Client: The target is a phage gp6-like head-tail connector protein: MYITLCEAKKHLLIDYSFNQDDEYILALIDVAEDAVAINLNVQLASITVGGELPPAVKAAILLLVGNLYANREPVAYTSVNKVPYTFDYLISLYKNYK

The starting nanobody, numbered sequentially rather than by an antibody scheme, is: QVQLVESGGGLVQPGGSLRLSCAASGFDFRYLYMNWVRQPPGKGLEWVSGIRPIGGEKTYADSVEGRFTIIRDNDKKMVYLQMTSLKTEDTAVYYCARYFNMRTREAYGHEGQGTQVTVSS

Computed backbone of the complex, before any changes:
């Protein structure tokens, strides 16, 4: 896991002291990092520079966390449809950064 | 109640082998990443190995690659660390953890006391 809980909460506009969703947000970071890695067909460790992810990859992971967090309602069908579109966007961002 | 219970540690000579076990309970193990981390004497946590829930992809720290193998058994809710060719620098308390951040070197979701591995002649 390369995205921190602090970075994710900042992106989600969640007060750092509000910790009720912390376990859920950690799970979303893991899912988002895995989804981006699968779509790029890479291991994230292999694309780090100085232990940091490329900025476009980091931005893509955070955008996906934001989308998943906004769609946490049990209506998972809607979330599934948005996730494929979001992956195409994330891939485009990474390709442009290279 | 979420629990992770480590076992299988002990005293071993350099070049020896051990198999660590992590028993998971109180959560849906099948869909979670699992990690081994270790804390050498007087030092902070360092990541050792991780295994993905889907596809079973395994990752290792450079210092243990080729010597350690991570294994998961979703039916038994177990994660193992098979350690071979042990060195004195492998001496540490070993923990299993649900999350480990590679940038901050922080572990989340570990509930156990860990298991001591001592490699000494």

Consultant: Every structure and outcome here is a computed prediction, not a laboratory measurement.

Client: What does E57V do in the binder's CDR2?

Consultant: It ranks about the same, so the starting design remains the current lead. E57 hydrogen-bonds to target Q43, whereas valine only grazes it. That bond apparently contributes little.

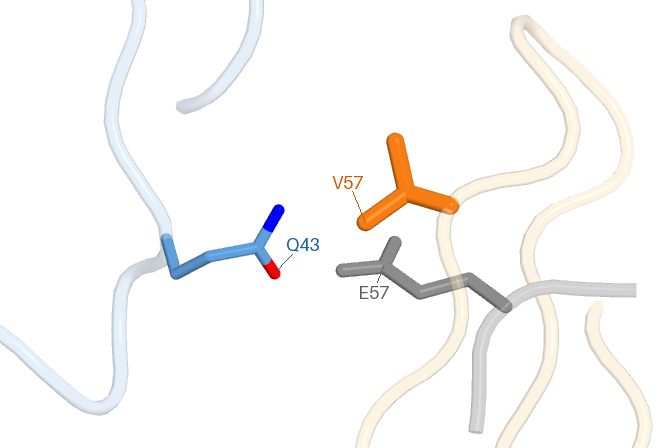
E57V beside target Q43, with the old side chain gray, the new one orange and target residues blue. Dashes in these pictures mark polar contacts in a single prediction; only those that persist from model to model count as bonds in the text.

Client: And R103A, in CDR3?

Consultant: It is predicted to impair binding. R103 forms salt bridges with target E7 and E52, rests against Y2 and E52, and hydrogen-bonds to Y2's backbone. The alanine variant cannot be placed reliably, plausibly because it gives up both charge and reach.

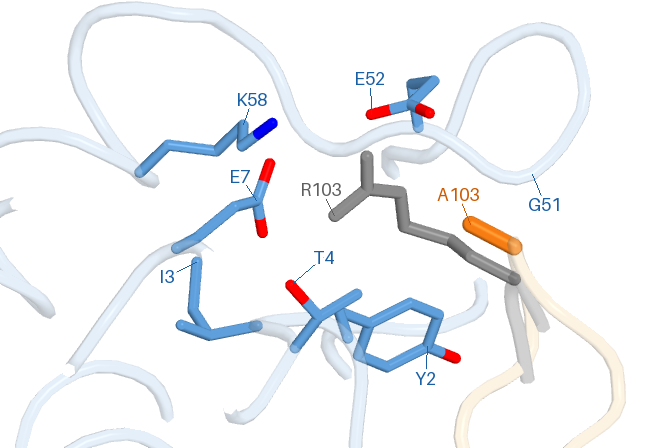
R103A with target residues including Y2, E7, E52 and K58.

Client: What about E57S?

Consultant: Predicted binding is essentially unchanged. Serine loses the hydrogen bond to target Q43 and finds no lasting replacement, again suggesting the bond is dispensable. E57 stays.

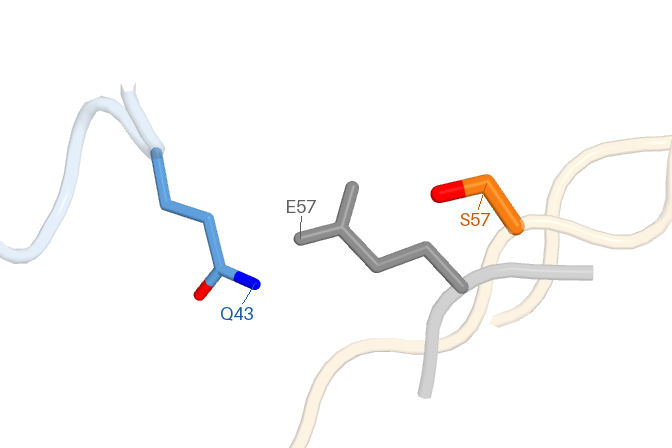
E57S beside target Q43.

Client: How does G55S fare, also in CDR2?

Consultant: It ranks higher and becomes the current lead. Glycine has no consistent contact, while serine brushes target D34 and I38, and binder Y33 gains a backbone hydrogen bond to target D30. The small polar side chain may help settle the loops against this helix.

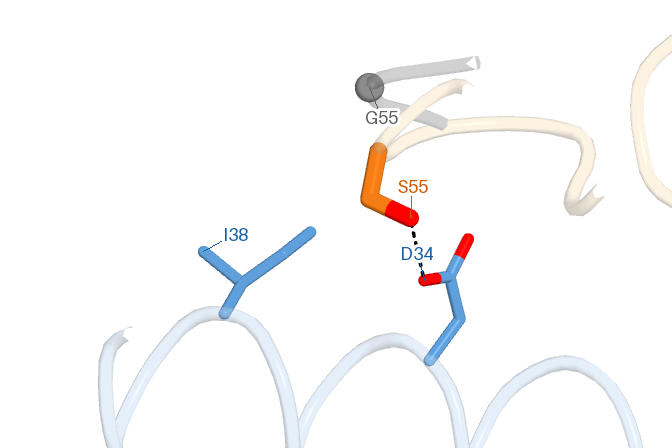
G55S near target D34 and I38, with the old binder laid onto the new pose.

Client: With S55 in place, what does N101D do in CDR3?

Consultant: It brings a large predicted loss. N101 hydrogen-bonds to the backbone of target M1 and I3; with aspartate, the binding arrangement is uncertain. Aspartate is similar in size but lacks the amide's hydrogen-bond donor, and its charge probably suits this acidic target poorly.

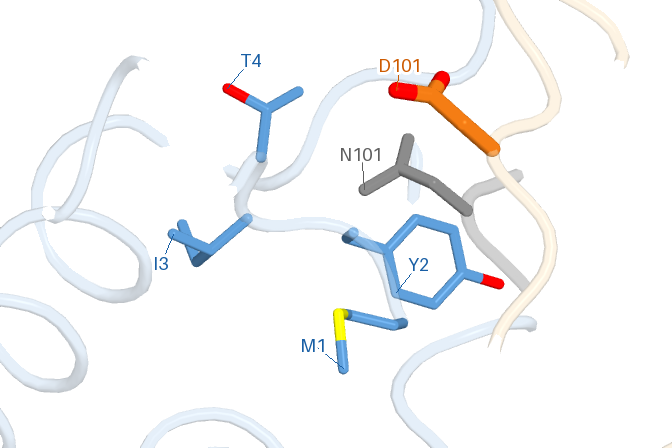
N101D laid onto the earlier design's pose, beside target M1, Y2, I3 and T4.

Client: What happens with Y31R, in CDR1?

Consultant: That variant ranks far lower. Y31 lies against target A76, and arginine leaves no dependable model of the complex. This small nonpolar patch may prefer an aromatic ring to a flexible, charged chain.

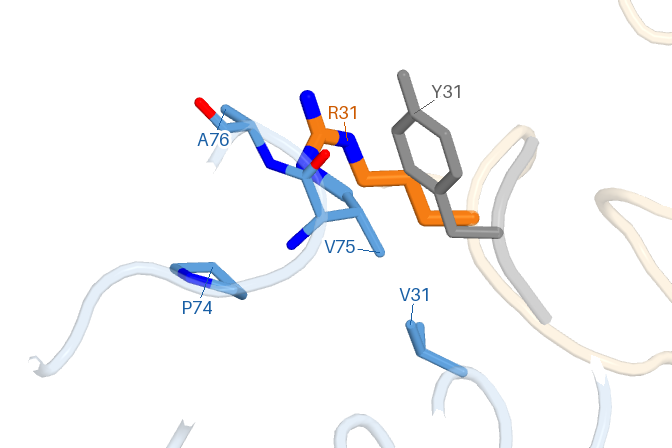
Y31R with target V31, P74, V75 and A76.

Client: And R52Y, in CDR2?

Consultant: It is computed to be strongly unfavorable. In the current lead, R52 sits against target D34, on an acidic helix face. The variant's placement is unresolved, but a rigid, neutral ring presumably complements that face less well than arginine.

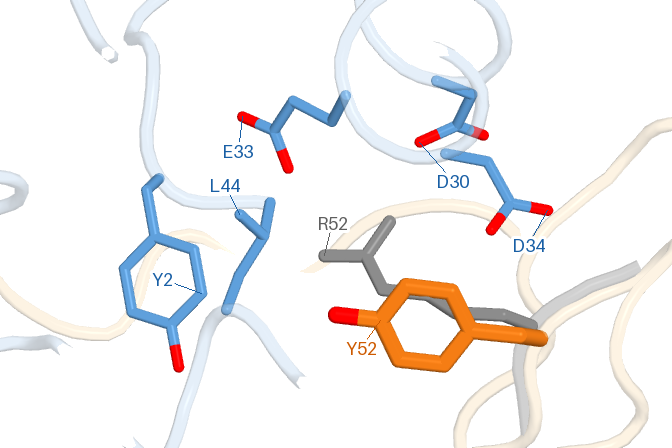
R52Y laid onto the earlier design's pose, near target residues including D30, E33 and D34.

Client: How about R103Y?

Consultant: It is predicted to impair binding severely, and no trustworthy pose emerges. Tyrosine cannot reproduce arginine's salt bridges to target E7 and E52, and its ring may be hard to accommodate there.

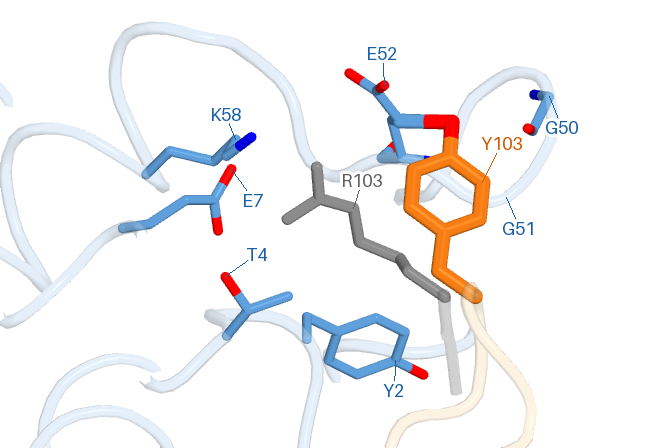
R103Y with target residues including Y2, E7 and E52.

Client: What does M102K do next door?

Consultant: The predicted loss is large. M102 makes a backbone-to-backbone hydrogen bond with target M1 and leans on Y2. The lysine variant has no reliable placement; a charged tip is probably a poor substitute for methionine's nonpolar contact.

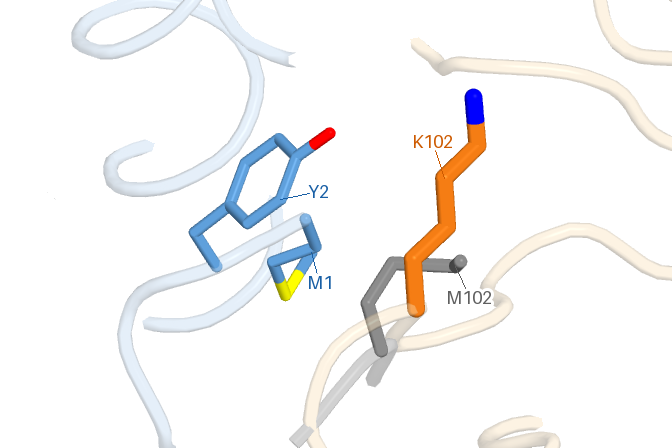
M102K beside target M1 and Y2.

Client: And R103T?

Consultant: It ranks lower. Threonine keeps the hydrogen bond to target Y2's backbone but loses both salt bridges and the packing against Y2 and E52. Binder I54 also loses contact with target Y77. The hydrogen bond alone seems insufficient.

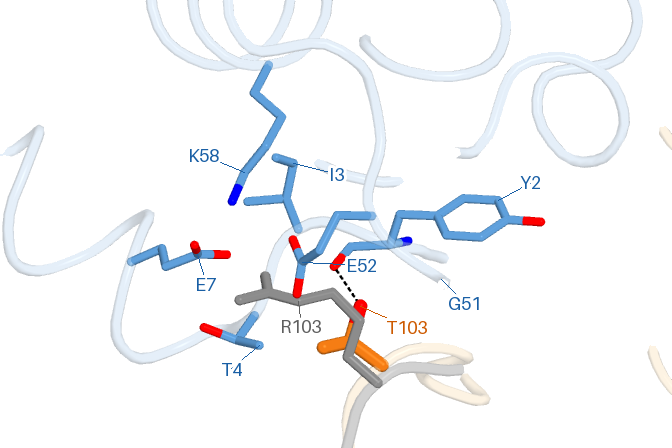
R103T with target residues including Y2, E7 and E52.

Client: What about Y33S, in CDR1?

Consultant: It is predicted to improve binding, making G55S+Y33S the current lead. Serine keeps tyrosine's backbone hydrogen bond to target D30 and adds one through its side chain, whose short reach seems suited to that carboxylate. Binder L32 now packs against target D30, binder S55 against target I38, and binder E57 bonds to target A45's backbone, although binder N101 loses its bond to target M1. Removing the ring may allow a closer fit.

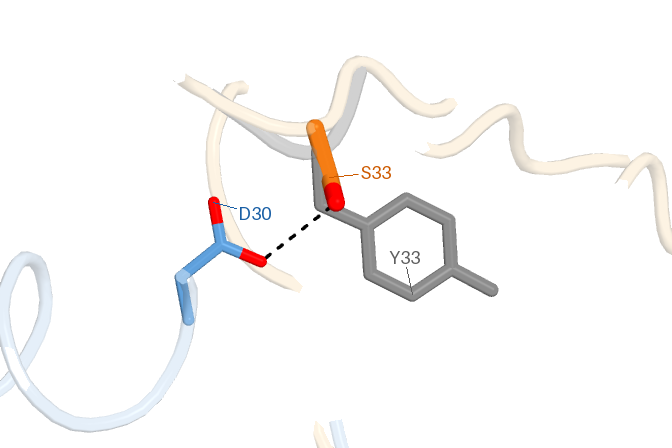
Y33S beside target D30, with the old binder laid onto the new pose.

Client: How does F100R, in CDR3, compare with that?

Consultant: It is predicted to be very harmful. The backbone hydrogen bond to target M1 survives, so direct contacts don't explain the result. Elsewhere, binder L32, N101 and T104 lose contacts with target D30, I3 and T4, respectively, suggesting that phenylalanine supports the loops' shape.

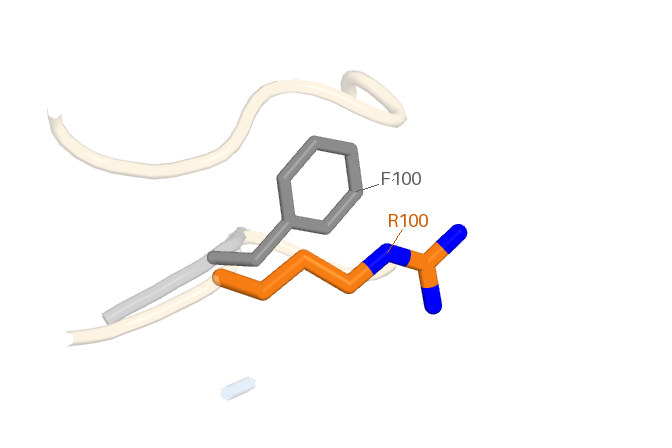
F100R, with no target residue close enough to be drawn.

Client: And the neighboring substitution, Y99F?

Consultant: That is a predicted gain, and G55S+Y33S+Y99F becomes the current lead. Both rings nestle against target M1, L26, A27 and D30, so this largely nonpolar site may simply prefer one without a hydroxyl. Binder Y31 also picks up contact with target A76, while binder E111 comes near target E23, a possible repulsion.

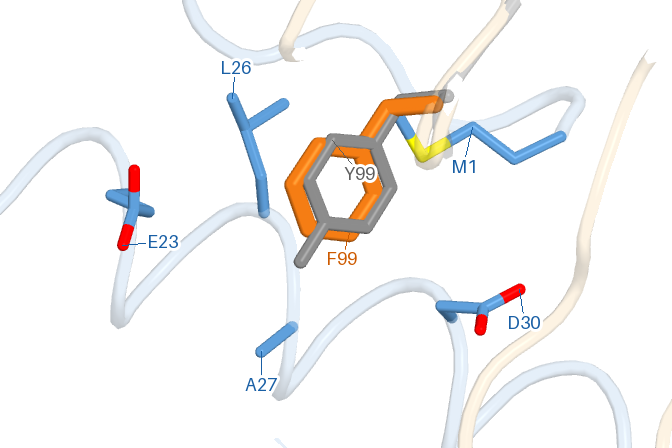
Y99F with target M1, E23, L26, A27 and D30.

Client: What does M102L do on that background?

Consultant: It is computed to be unfavorable. Leucine retains the backbone bond to target M1 and the contact with Y2, but binder N101 and R103 lose their packing against target T4, and R103 also against Y2. The branched side chain may nudge its neighbors out of position.

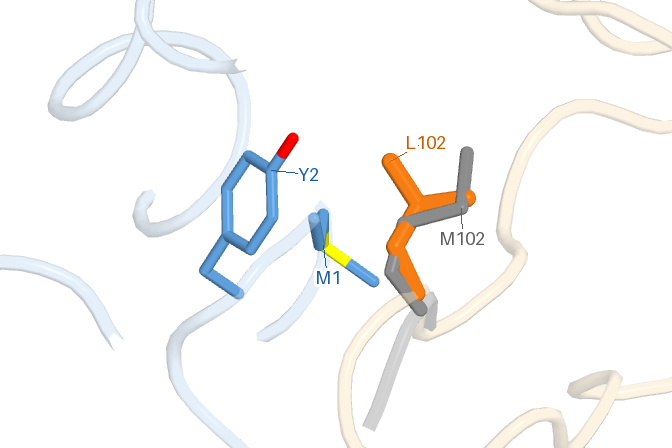
M102L beside target M1 and Y2.

Client: How does R103H fare?

Consultant: It ranks below the current lead. Histidine still touches target Y2 and E52, and hydrogen-bonds to the backbone of G51 as well as Y2. However, the salt bridges and the contact with target T4 disappear, probably because histidine is shorter and mostly uncharged.

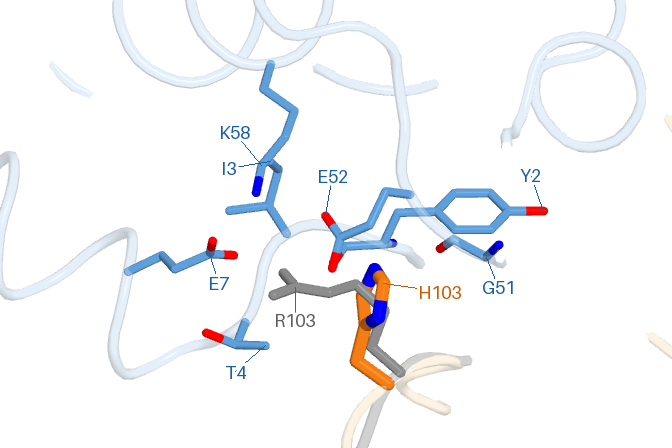
R103H with target residues including Y2, E7, G51 and E52.

Client: What about M102W?

Consultant: It ranks far lower. Tryptophan keeps methionine's contacts and even adds packing against target M1, so the contacts don't account for the drop. Its bulk might strain the loop.

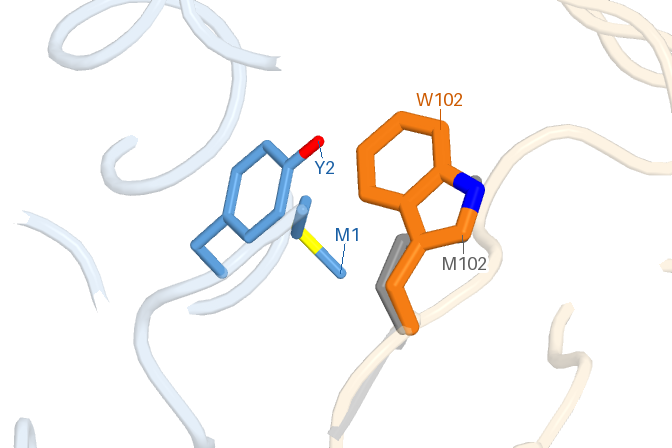
M102W beside target M1 and Y2.

Client: And F99V?

Consultant: It is predicted to impair binding greatly. Valine reaches only target M1, giving up L26, A27 and D30, while binder N101, R103 and T104 all lose contact with target T4. Being nonpolar is apparently not enough without the ring's span.

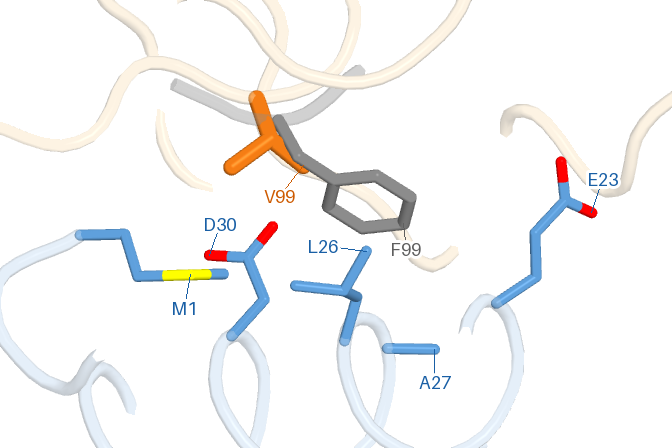
F99V with target M1, E23, L26, A27 and D30.

Client: Which variant is best overall?

Consultant: G55S+Y33S+Y99F, which ranks far above the start and has a confidently predicted interface. Its sequence is: QVQLVESGGGLVQPGGSLRLSCAASGFDFRYLSMNWVRQPPGKGLEWVSGIRPISGEKTYADSVEGRFTIIRDNDKKMVYLQMTSLKTEDTAVYYCARFFNMRTREAYGHEGQGTQVTVSS

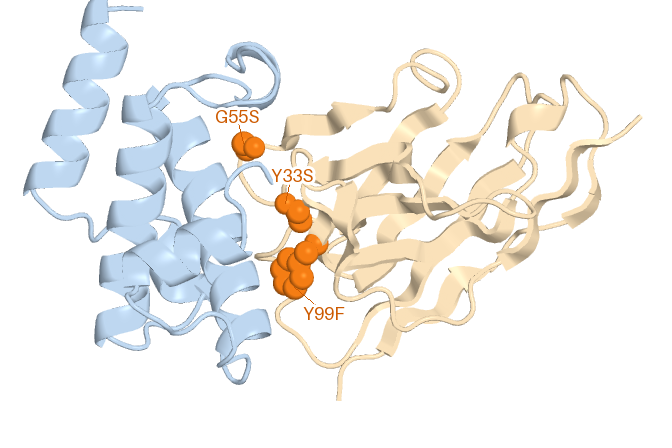
The whole final complex, with the target pale blue, the binder pale orange and the side chains from G55S+Y33S+Y99F as orange spheres.

Client: So what does this target want from a binder?

Consultant: The predictions favor a CDR3 that runs along the target's N-terminus, held by backbone hydrogen bonds. In the binder, they prefer phenylalanine at 99 to span target M1 and the nearby helix, phenylalanine at 100, a hydrogen-bond-donating asparagine at 101, flexible, nonpolar methionine at 102, and arginine at 103 to reach target E7 and E52.

Facing the target's acidic helix, they favor arginine at binder position 52 and small, polar serines at 33 and 55, which in the final model hydrogen-bond to target D30 and D34. Binder position 31 is better as tyrosine than arginine, while 57 tolerates valine or serine.

They disfavor adding charge at 31, 100, 101 or 102, replacing arginine at 52 or 103, shrinking the ring at 99 to valine, and introducing branching or bulk at 102. Even on this acidic target, positive charge appears helpful only where it meets an acidic partner.